# Mutating a minibinder against a Sulfolobaceae toxin

The target was a cytotoxic translational repressor from a Sulfolobaceae toxin–antitoxin stability system, possibly represented by a single domain.

Target sequence: MRGLNHYKLFLFKAPQRLRRESDKDYAYKILQLVSINLNLGKPLRYKIYNEGNYKKIHAITDKGLIIVKYVEEKEAIAIVKIRKQIRTRFRYFK

Its site was formed mainly by β-strands bearing hydrophobic side chains and several lysines. The 89-residue minibinder approached it with its first helix and a strand that paired with the target's N-terminal strand.

Starting binder sequence: HEEEENEELIEEVLDRIADILIEVFAENGMERLEVDVSVDPSKSQSIENLLKIVEAIVKALKKEGVSTEKVKEVAEEEIEVIVEELEQQ

Co-folded model of the target and the binder:
């Protein structure tokens, strides 16, 4: 019974990008949408990576880690990694 | 060690499958897709775990009436690469 890993893949329709939004502005918009839908809290830090035709956002939120992959022209987002802190047993130090 | 390697392999395959899922998602005008699968990371059979994950994805696509051929093809290719890598050790 113990130690099962749960893998979740979510795909969503991407939000519209406004002409004035920089890549970073749009990435934050995506993260806000994802965080609301998955109850992951406020995005605190994130970086955008380009991988050929796809972009990735690696983000830390109040309640977890997210990796989001998207292609803007397809208006599609895939969340490829979620680490929720559902009552984490955080320790430590010495 | 084996648990960490299995998790990394699974995540790599999922990342590549996500590329195909984005294409399928867009082509079919989908609004949302959710796939949830549980695997035991302590098992030595990383291939078995990958097959369970692919099966869950295929099942979710079938529920939406969407063709699964592209996902199956990509998954088979990625699994073959992993099998070959394991055999070279």

All structures were modelled, and every effect on binding is a prediction rather than a measurement. Each design was made from, and compared with, the best so far, called the reference. Mutations always refer to the binder.

## 1. Positions 11, 18 and 33

The first design combined Glu11→Lys, Ala18→Phe and Leu33→Tyr. Glu11 had formed salt bridges with target Lys81 and Arg83, Ala18 had grazed target Lys69, Ala78 and Val80, and Leu33 had paired with target Leu11. Predicted affinity decreased sharply, and no reliable complex emerged. Charge repulsion or crowding may have been responsible, but the mutations could not be separated.

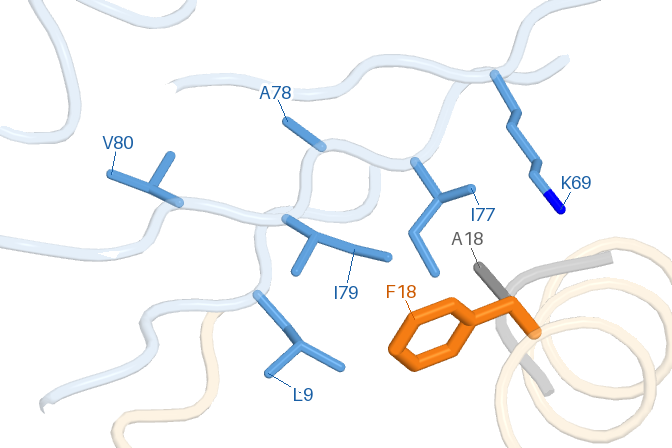
Ala18→Phe near target Lys69, Ala78 and Val80, with old side chains gray, new ones orange and target residues blue. Only one of the repeated predictions is pictured each time, with dashes for its possible hydrogen bonds; the text goes by what most predictions agree on, which may be fewer bonds.

## 2. Positions 14 and 21

Leu14→Thr and Leu21→Glu replaced helix residues resting against target Tyr7 and against target Leu9 and Leu11, respectively. The design scored far below the reference, and its placement was uncertain. Polar side chains probably suited this hydrophobic strip poorly.

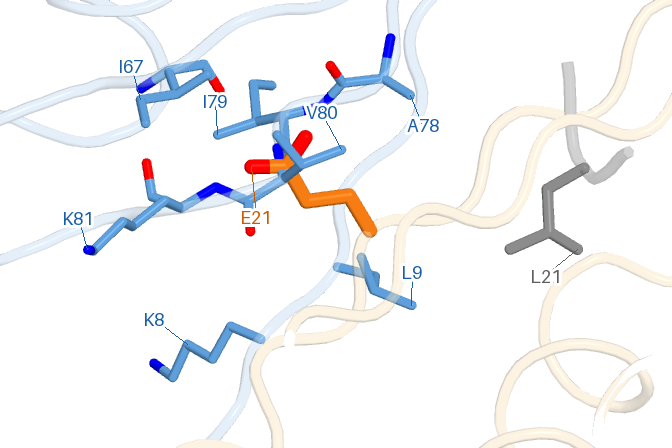
Leu21→Glu overlaid on the reference pose, near target Leu9 and Ile79.

## 3. Positions 10, 11 and 31

Ile10→Leu, Glu11→Asp and Glu31→Gln altered residues that respectively touched target Tyr7, bridged to target Lys81 and Arg83, and bonded to the backbone of target Lys13. Predicted affinity was essentially unchanged. Only the Arg83 bridge disappeared at these positions, suggesting that conservative replacements preserved what mattered.

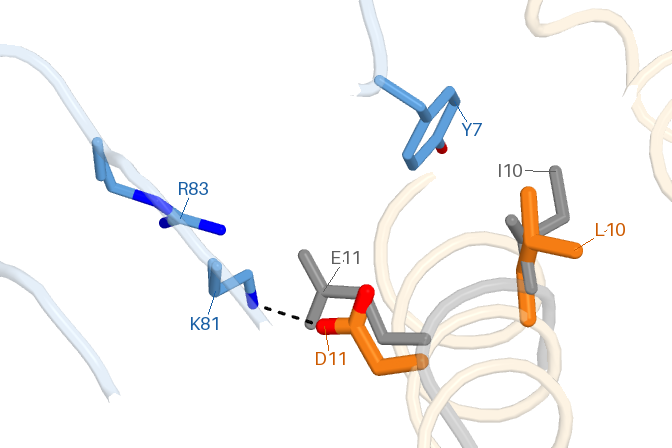
Glu11→Asp and Ile10→Leu with target Tyr7, Lys81 and Arg83.

## 4. Position 36

Asp36→Gln removed a charge from the binder strand where it lay against target Lys8. The design scored level with the reference. Glutamine kept the contact, so the charge appeared dispensable.

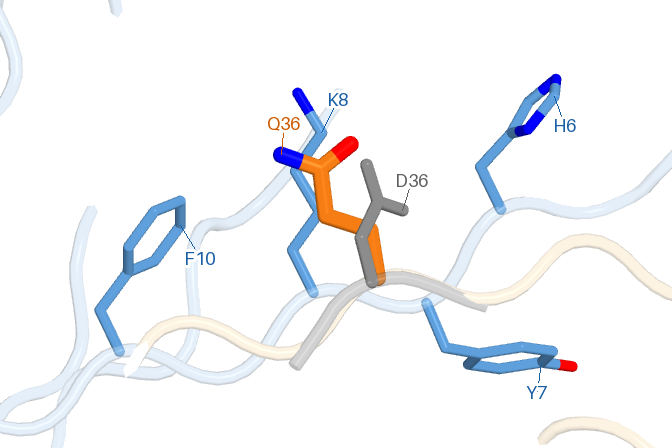
Asp36→Gln near target Lys8 and Phe10.

## 5. Positions 33 and 34

Leu33→Phe and Glu34→Arg changed strand residues facing target Leu11 and Phe10, respectively. The modelled interaction was about as strong as before. Both contacts and the backbone pairing survived, indicating room for a phenyl ring at 33 and tolerance of reversed charge at 34.

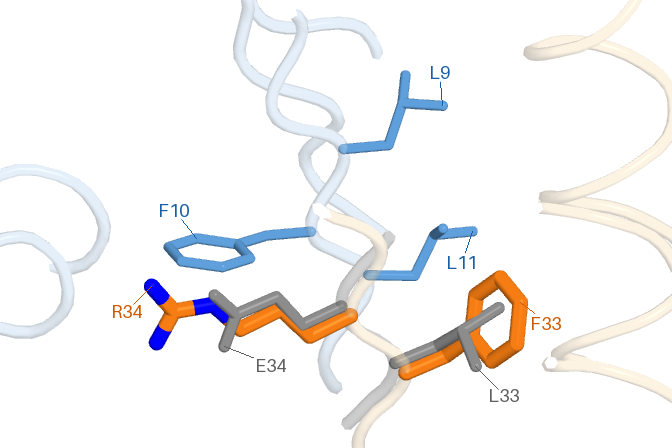
Leu33→Phe and Glu34→Arg with target Leu9, Phe10 and Leu11.

## 6. Position 23

Glu23→Asp shortened a helix side chain that had hydrogen-bonded to target Tyr54. By the model, binding was about equally likely. Aspartate instead formed a salt bridge with target Lys74, perhaps exchanging one polar contact for another of similar value.

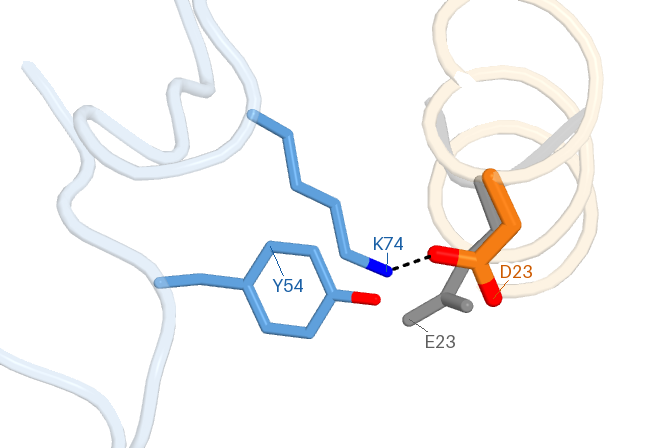
Glu23→Asp with target Tyr54 and Lys74.

## 7. Positions 37 and 74

Val37→Ile was combined with Val74→Met. Val37 had bonded to the backbone of target Tyr7, whereas Val74, in the third helix, had no persistent target contact. Predicted affinity increased, and the design became the reference.

Ile37 kept the pairing and added side-chain contact with target Tyr7 and Leu9. Binder Glu31 and Glu34 also gained salt bridges with target Lys13 and Lys8, respectively. Isoleucine plausibly filled hydrophobic space while retaining the β-branching that favors strands, although Met74, still away from the target, may have contributed indirectly.

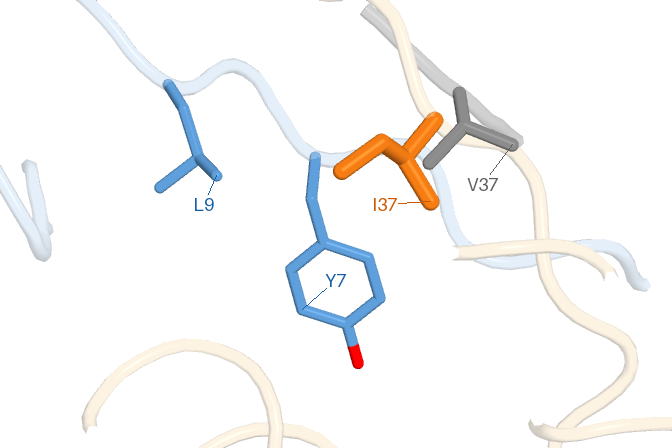
Val37→Ile with target Tyr7 and Leu9.

## 8. Position 19

Asp19→Ile replaced a helix residue that touched target Tyr54 and formed a salt bridge with target Lys69. Predicted affinity held steady. Isoleucine lay against both residues, and nonpolar contact may have compensated for the missing bridge.

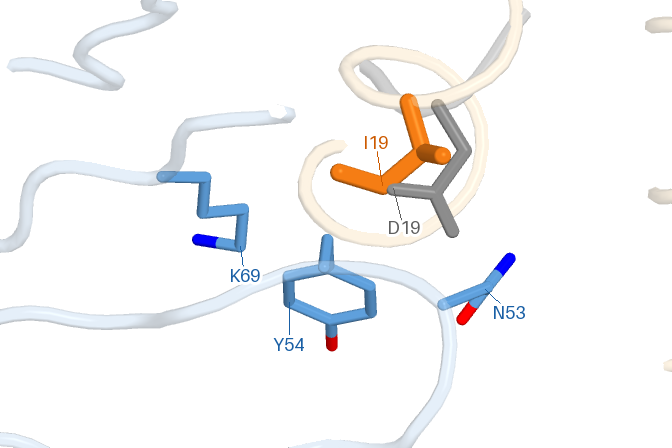
Asp19→Ile with target Tyr54 and Lys69.

## 9. Positions 23 and 25

Glu23→Tyr and Phe25→Tyr came together. Glu23 had bridged to target Lys74, while Phe25 had nestled among target Leu11, Phe12, Lys13 and Ala76. The design was much less likely to bind, by the model, which found no dependable arrangement. An added hydroxyl may have fitted poorly around position 25, though the lost charge could also have mattered.

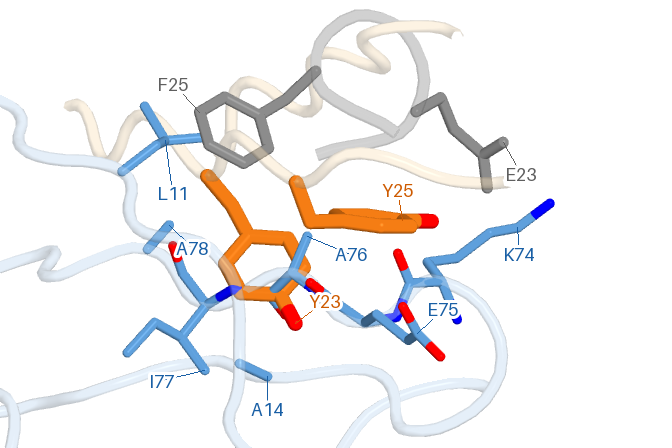
Phe25→Tyr and Glu23→Tyr overlaid on the reference pose, near target Leu11, Lys74 and Ala76.

## 10. Positions 19, 23 and 37

Asp19→Pro, Glu23→Ala and Ile37→Leu affected the bridges to target Lys69 and Lys74 and the contact with target Tyr7 and Leu9. Together they were predicted to weaken binding. Both bridges vanished, and Leu37 no longer reached Leu9. Because isoleucine had been tolerated at 19, helix distortion by proline was a likelier factor than the missing charge there.

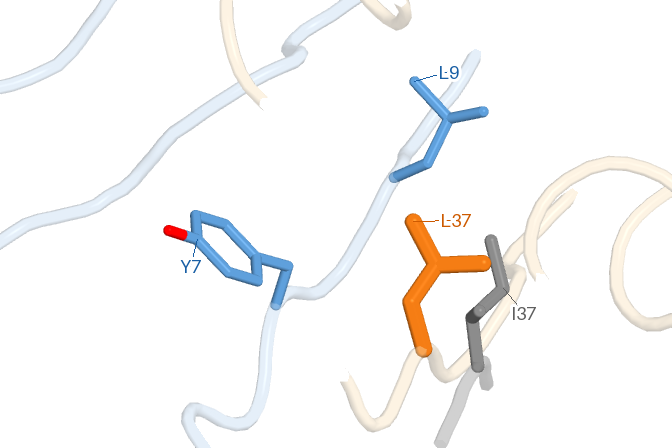
Ile37→Leu with target Tyr7 and Leu9.

## 11. Positions 31, 43 and 67

Glu31→Thr, Lys43→Ser and Ser67→Asp all fell in loops. Only Glu31 had engaged the target consistently, through a backbone bond and salt bridge with its Lys13. The design scored above the reference and replaced it.

Thr31 simply rested against Lys13, and binder Arg32 gained a hydrogen bond to target Asn37. These contacts did not clearly explain the gain, which could not be assigned to one mutation.

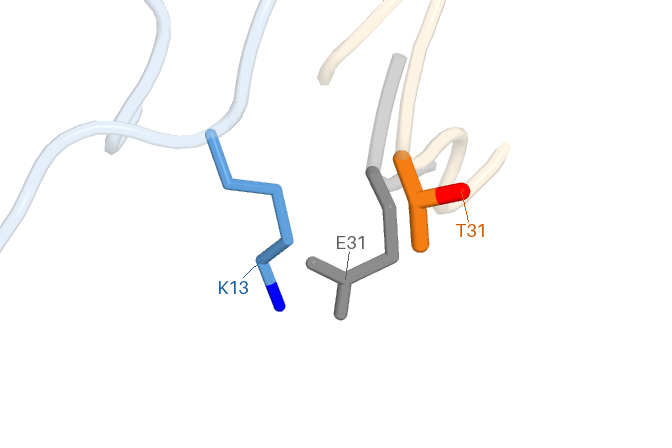
Glu31→Thr with target Lys13.

## 12. Position 25

Phe25→Trp enlarged the ring lying among target Leu11, Phe12, Lys13 and Ala76. This single mutation was predicted to weaken binding greatly, leaving no trustworthy complex. Together with the earlier tyrosine design, it suggested a recess with little room for anything larger than phenylalanine.

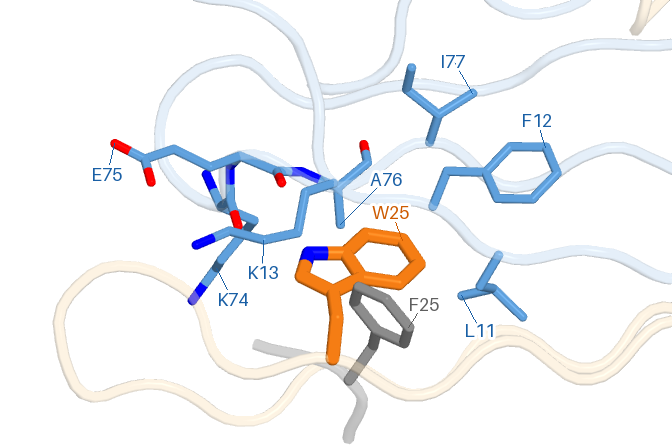
Phe25→Trp overlaid on the reference pose, near target Leu11, Phe12 and Ala76.

## 13. Position 8

Glu8→Thr removed an acid that had formed a salt bridge with target Arg91. Predicted affinity hardly moved. Threonine only brushed the arginine, implying that this bridge contributed little.

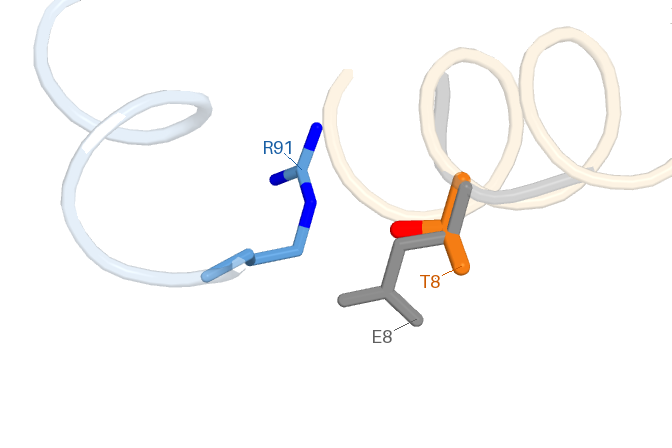
Glu8→Thr with target Arg91.

## 14. Positions 34 and 41

Glu34→Trp was paired with Pro41→Asn. Glu34 had contacted target Phe10 and bridged to target Lys8; Pro41, just beyond the strand, had touched target Asn5. The modelled interaction got weaker.

Asn41 added a backbone bond to target Gly3, but the Lys8 bridge and binder Arg32's bond to target Asn37 disappeared. Either the bulky ring or a more flexible loop could have been responsible.

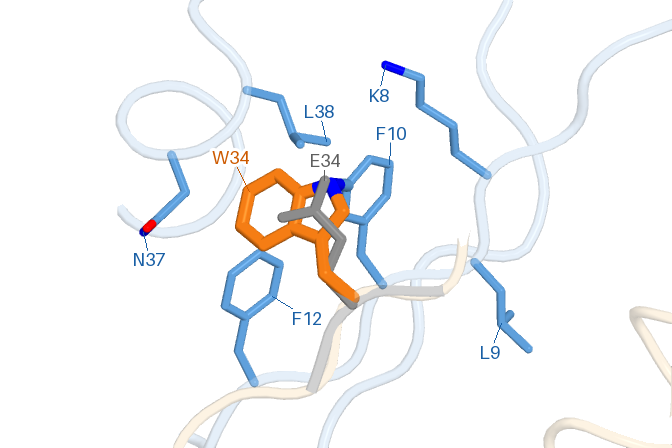
Glu34→Trp near target Lys8, Phe10 and Asn37.

## 15. Position 41

Pro41→Phe changed the loop residue beside target Asn5 on its own. Predicted affinity decreased. Phenylalanine retained that contact, reached target Tyr7 and bonded to the backbone of target Gly3, although binder Glu7 lost its hydrogen bond to Asn5. As with asparagine, new contacts may not have repaid the loss of proline's rigidity.

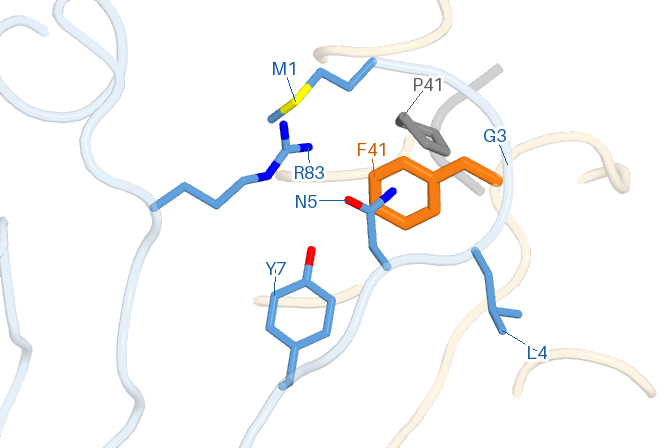
Pro41→Phe near target Gly3, Asn5 and Tyr7.

## 16. Positions 4 and 34

Glu4→Tyr and Glu34→Tyr replaced acids that had bridged to target Arg91 and Lys8, respectively. The design scored far below the reference. Tyr4 still touched target Arg87, and Tyr34 lay against target Lys8 and Phe10, but both bridges were gone. Binder Asp36 also lost its Lys8 bridge, and binder Arg32 its bond to target Asn37. Since arginine had been tolerated at 34, ring bulk may have mattered more than charge there, alongside any cost at position 4.

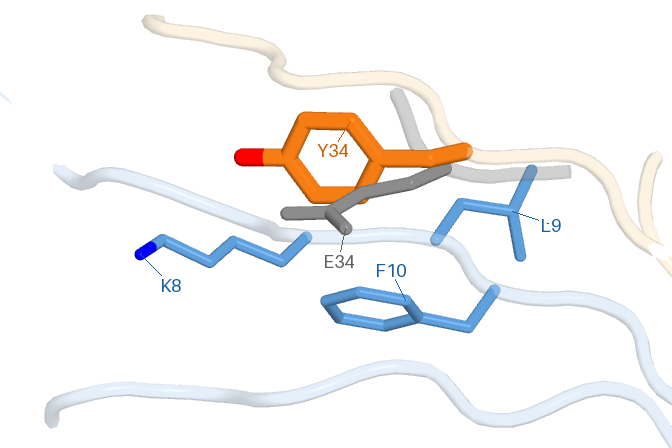
Glu34→Tyr with target Lys8, Leu9 and Phe10.

## 17. Position 11

Glu11→Leu replaced a residue that, in the current reference, touched target Ile82, bridged to target Arg91 and hydrogen-bonded to target Tyr92. The model judged binding less likely. Leucine contacted target Tyr7, Ile67, Ile82 and Tyr92 but could make neither polar interaction. A preference for an acid here would also fit the earlier aspartate and lysine designs.

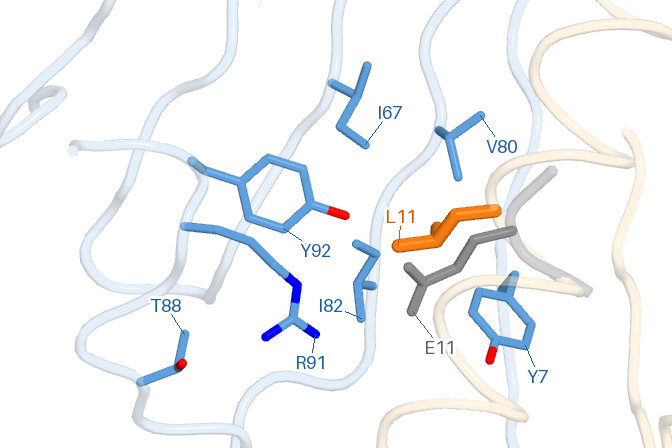
Glu11→Leu near target Ile82, Arg91 and Tyr92.

## 18. Position 26

Ala26→Arg lengthened a residue late in the first helix that had touched target Lys74. The mutation was predicted to strengthen binding, making this design the reference.

Arg26 lay against target Glu75, and binder Asp15 no longer sat near the like charge of target Glu51. Charge complementarity plausibly helped, although no salt bridge with Glu75 was evident.

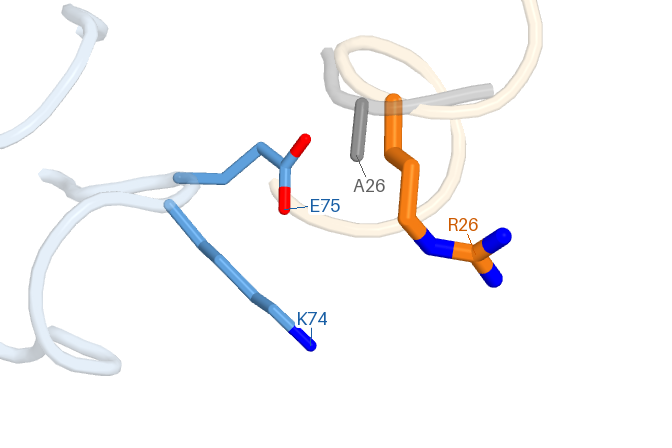
Ala26→Arg with target Lys74 and Glu75.

## 19. Positions 19, 26 and 41

Asp19→Thr, Arg26→Glu and Pro41→Leu changed residues that respectively bridged to target Lys69, touched target Glu75, and met target Leu4 and Asn5. Predicted affinity decreased steeply, and the binder could not be placed with certainty. Repulsion from Glu75 and the loss of proline both fitted earlier results, but neither was isolated here.

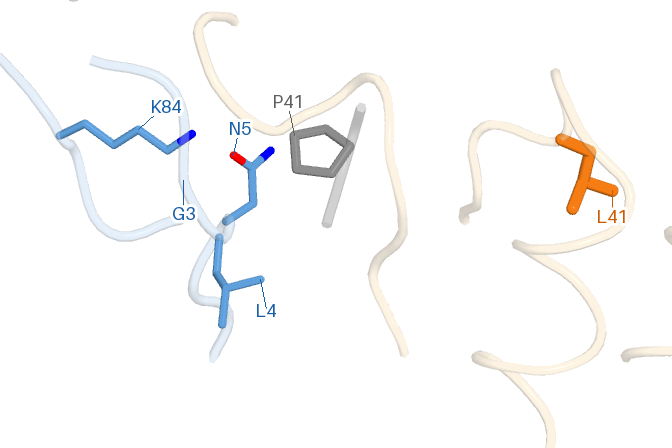
Pro41→Leu overlaid on the reference pose, near target Leu4 and Asn5.

## What the predictions favor

Design 18 was the best overall, scoring far above the start with a confidently modelled interface. It carried Ala26→Arg, Glu31→Thr, Val37→Ile, Lys43→Ser, Ser67→Asp and Val74→Met.

Final binder sequence: HEEEENEELIEEVLDRIADILIEVFRENGMTRLEVDISVDPSSSQSIENLLKIVEAIVKALKKEGVDTEKVKEMAEEEIEVIVEELEQQ

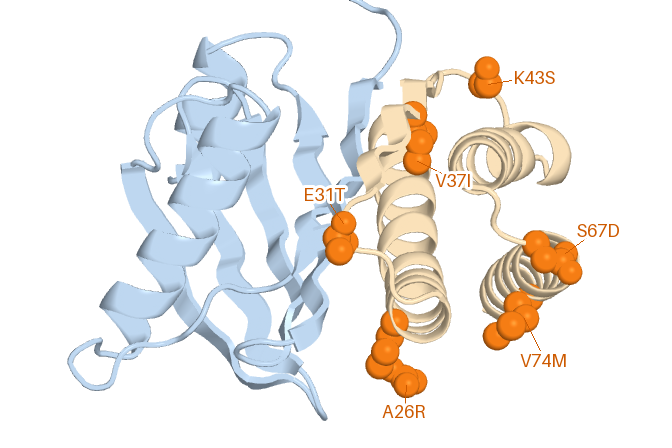
The final complex, with the target pale blue, the binder pale orange and side chains differing from the start as orange spheres.

The predictions favored a binder strand whose residues 33, 35, 37 and 39 paired with target Leu11, Leu9, Tyr7 and Asn5. Isoleucine appeared suitable at 37, and proline was preferred at 41. On the helix, binder Leu14, Leu21 and Phe25 covered the hydrophobic strip from target Tyr7 to Phe12. Around them, the models favored an acid at 11, facing target Lys81 in the final complex, and arginine at 26 beside target Glu75. The acids at 8, 19 and 36 were individually replaceable.

The clearest changes to avoid were tryptophan at 25, leucine at 11 and phenylalanine at 41. Combined mutations also argued, less directly, against polar residues at 14 and 21, tyrosine at 25, aromatic rings at 34, proline within the helix and an acid at 26.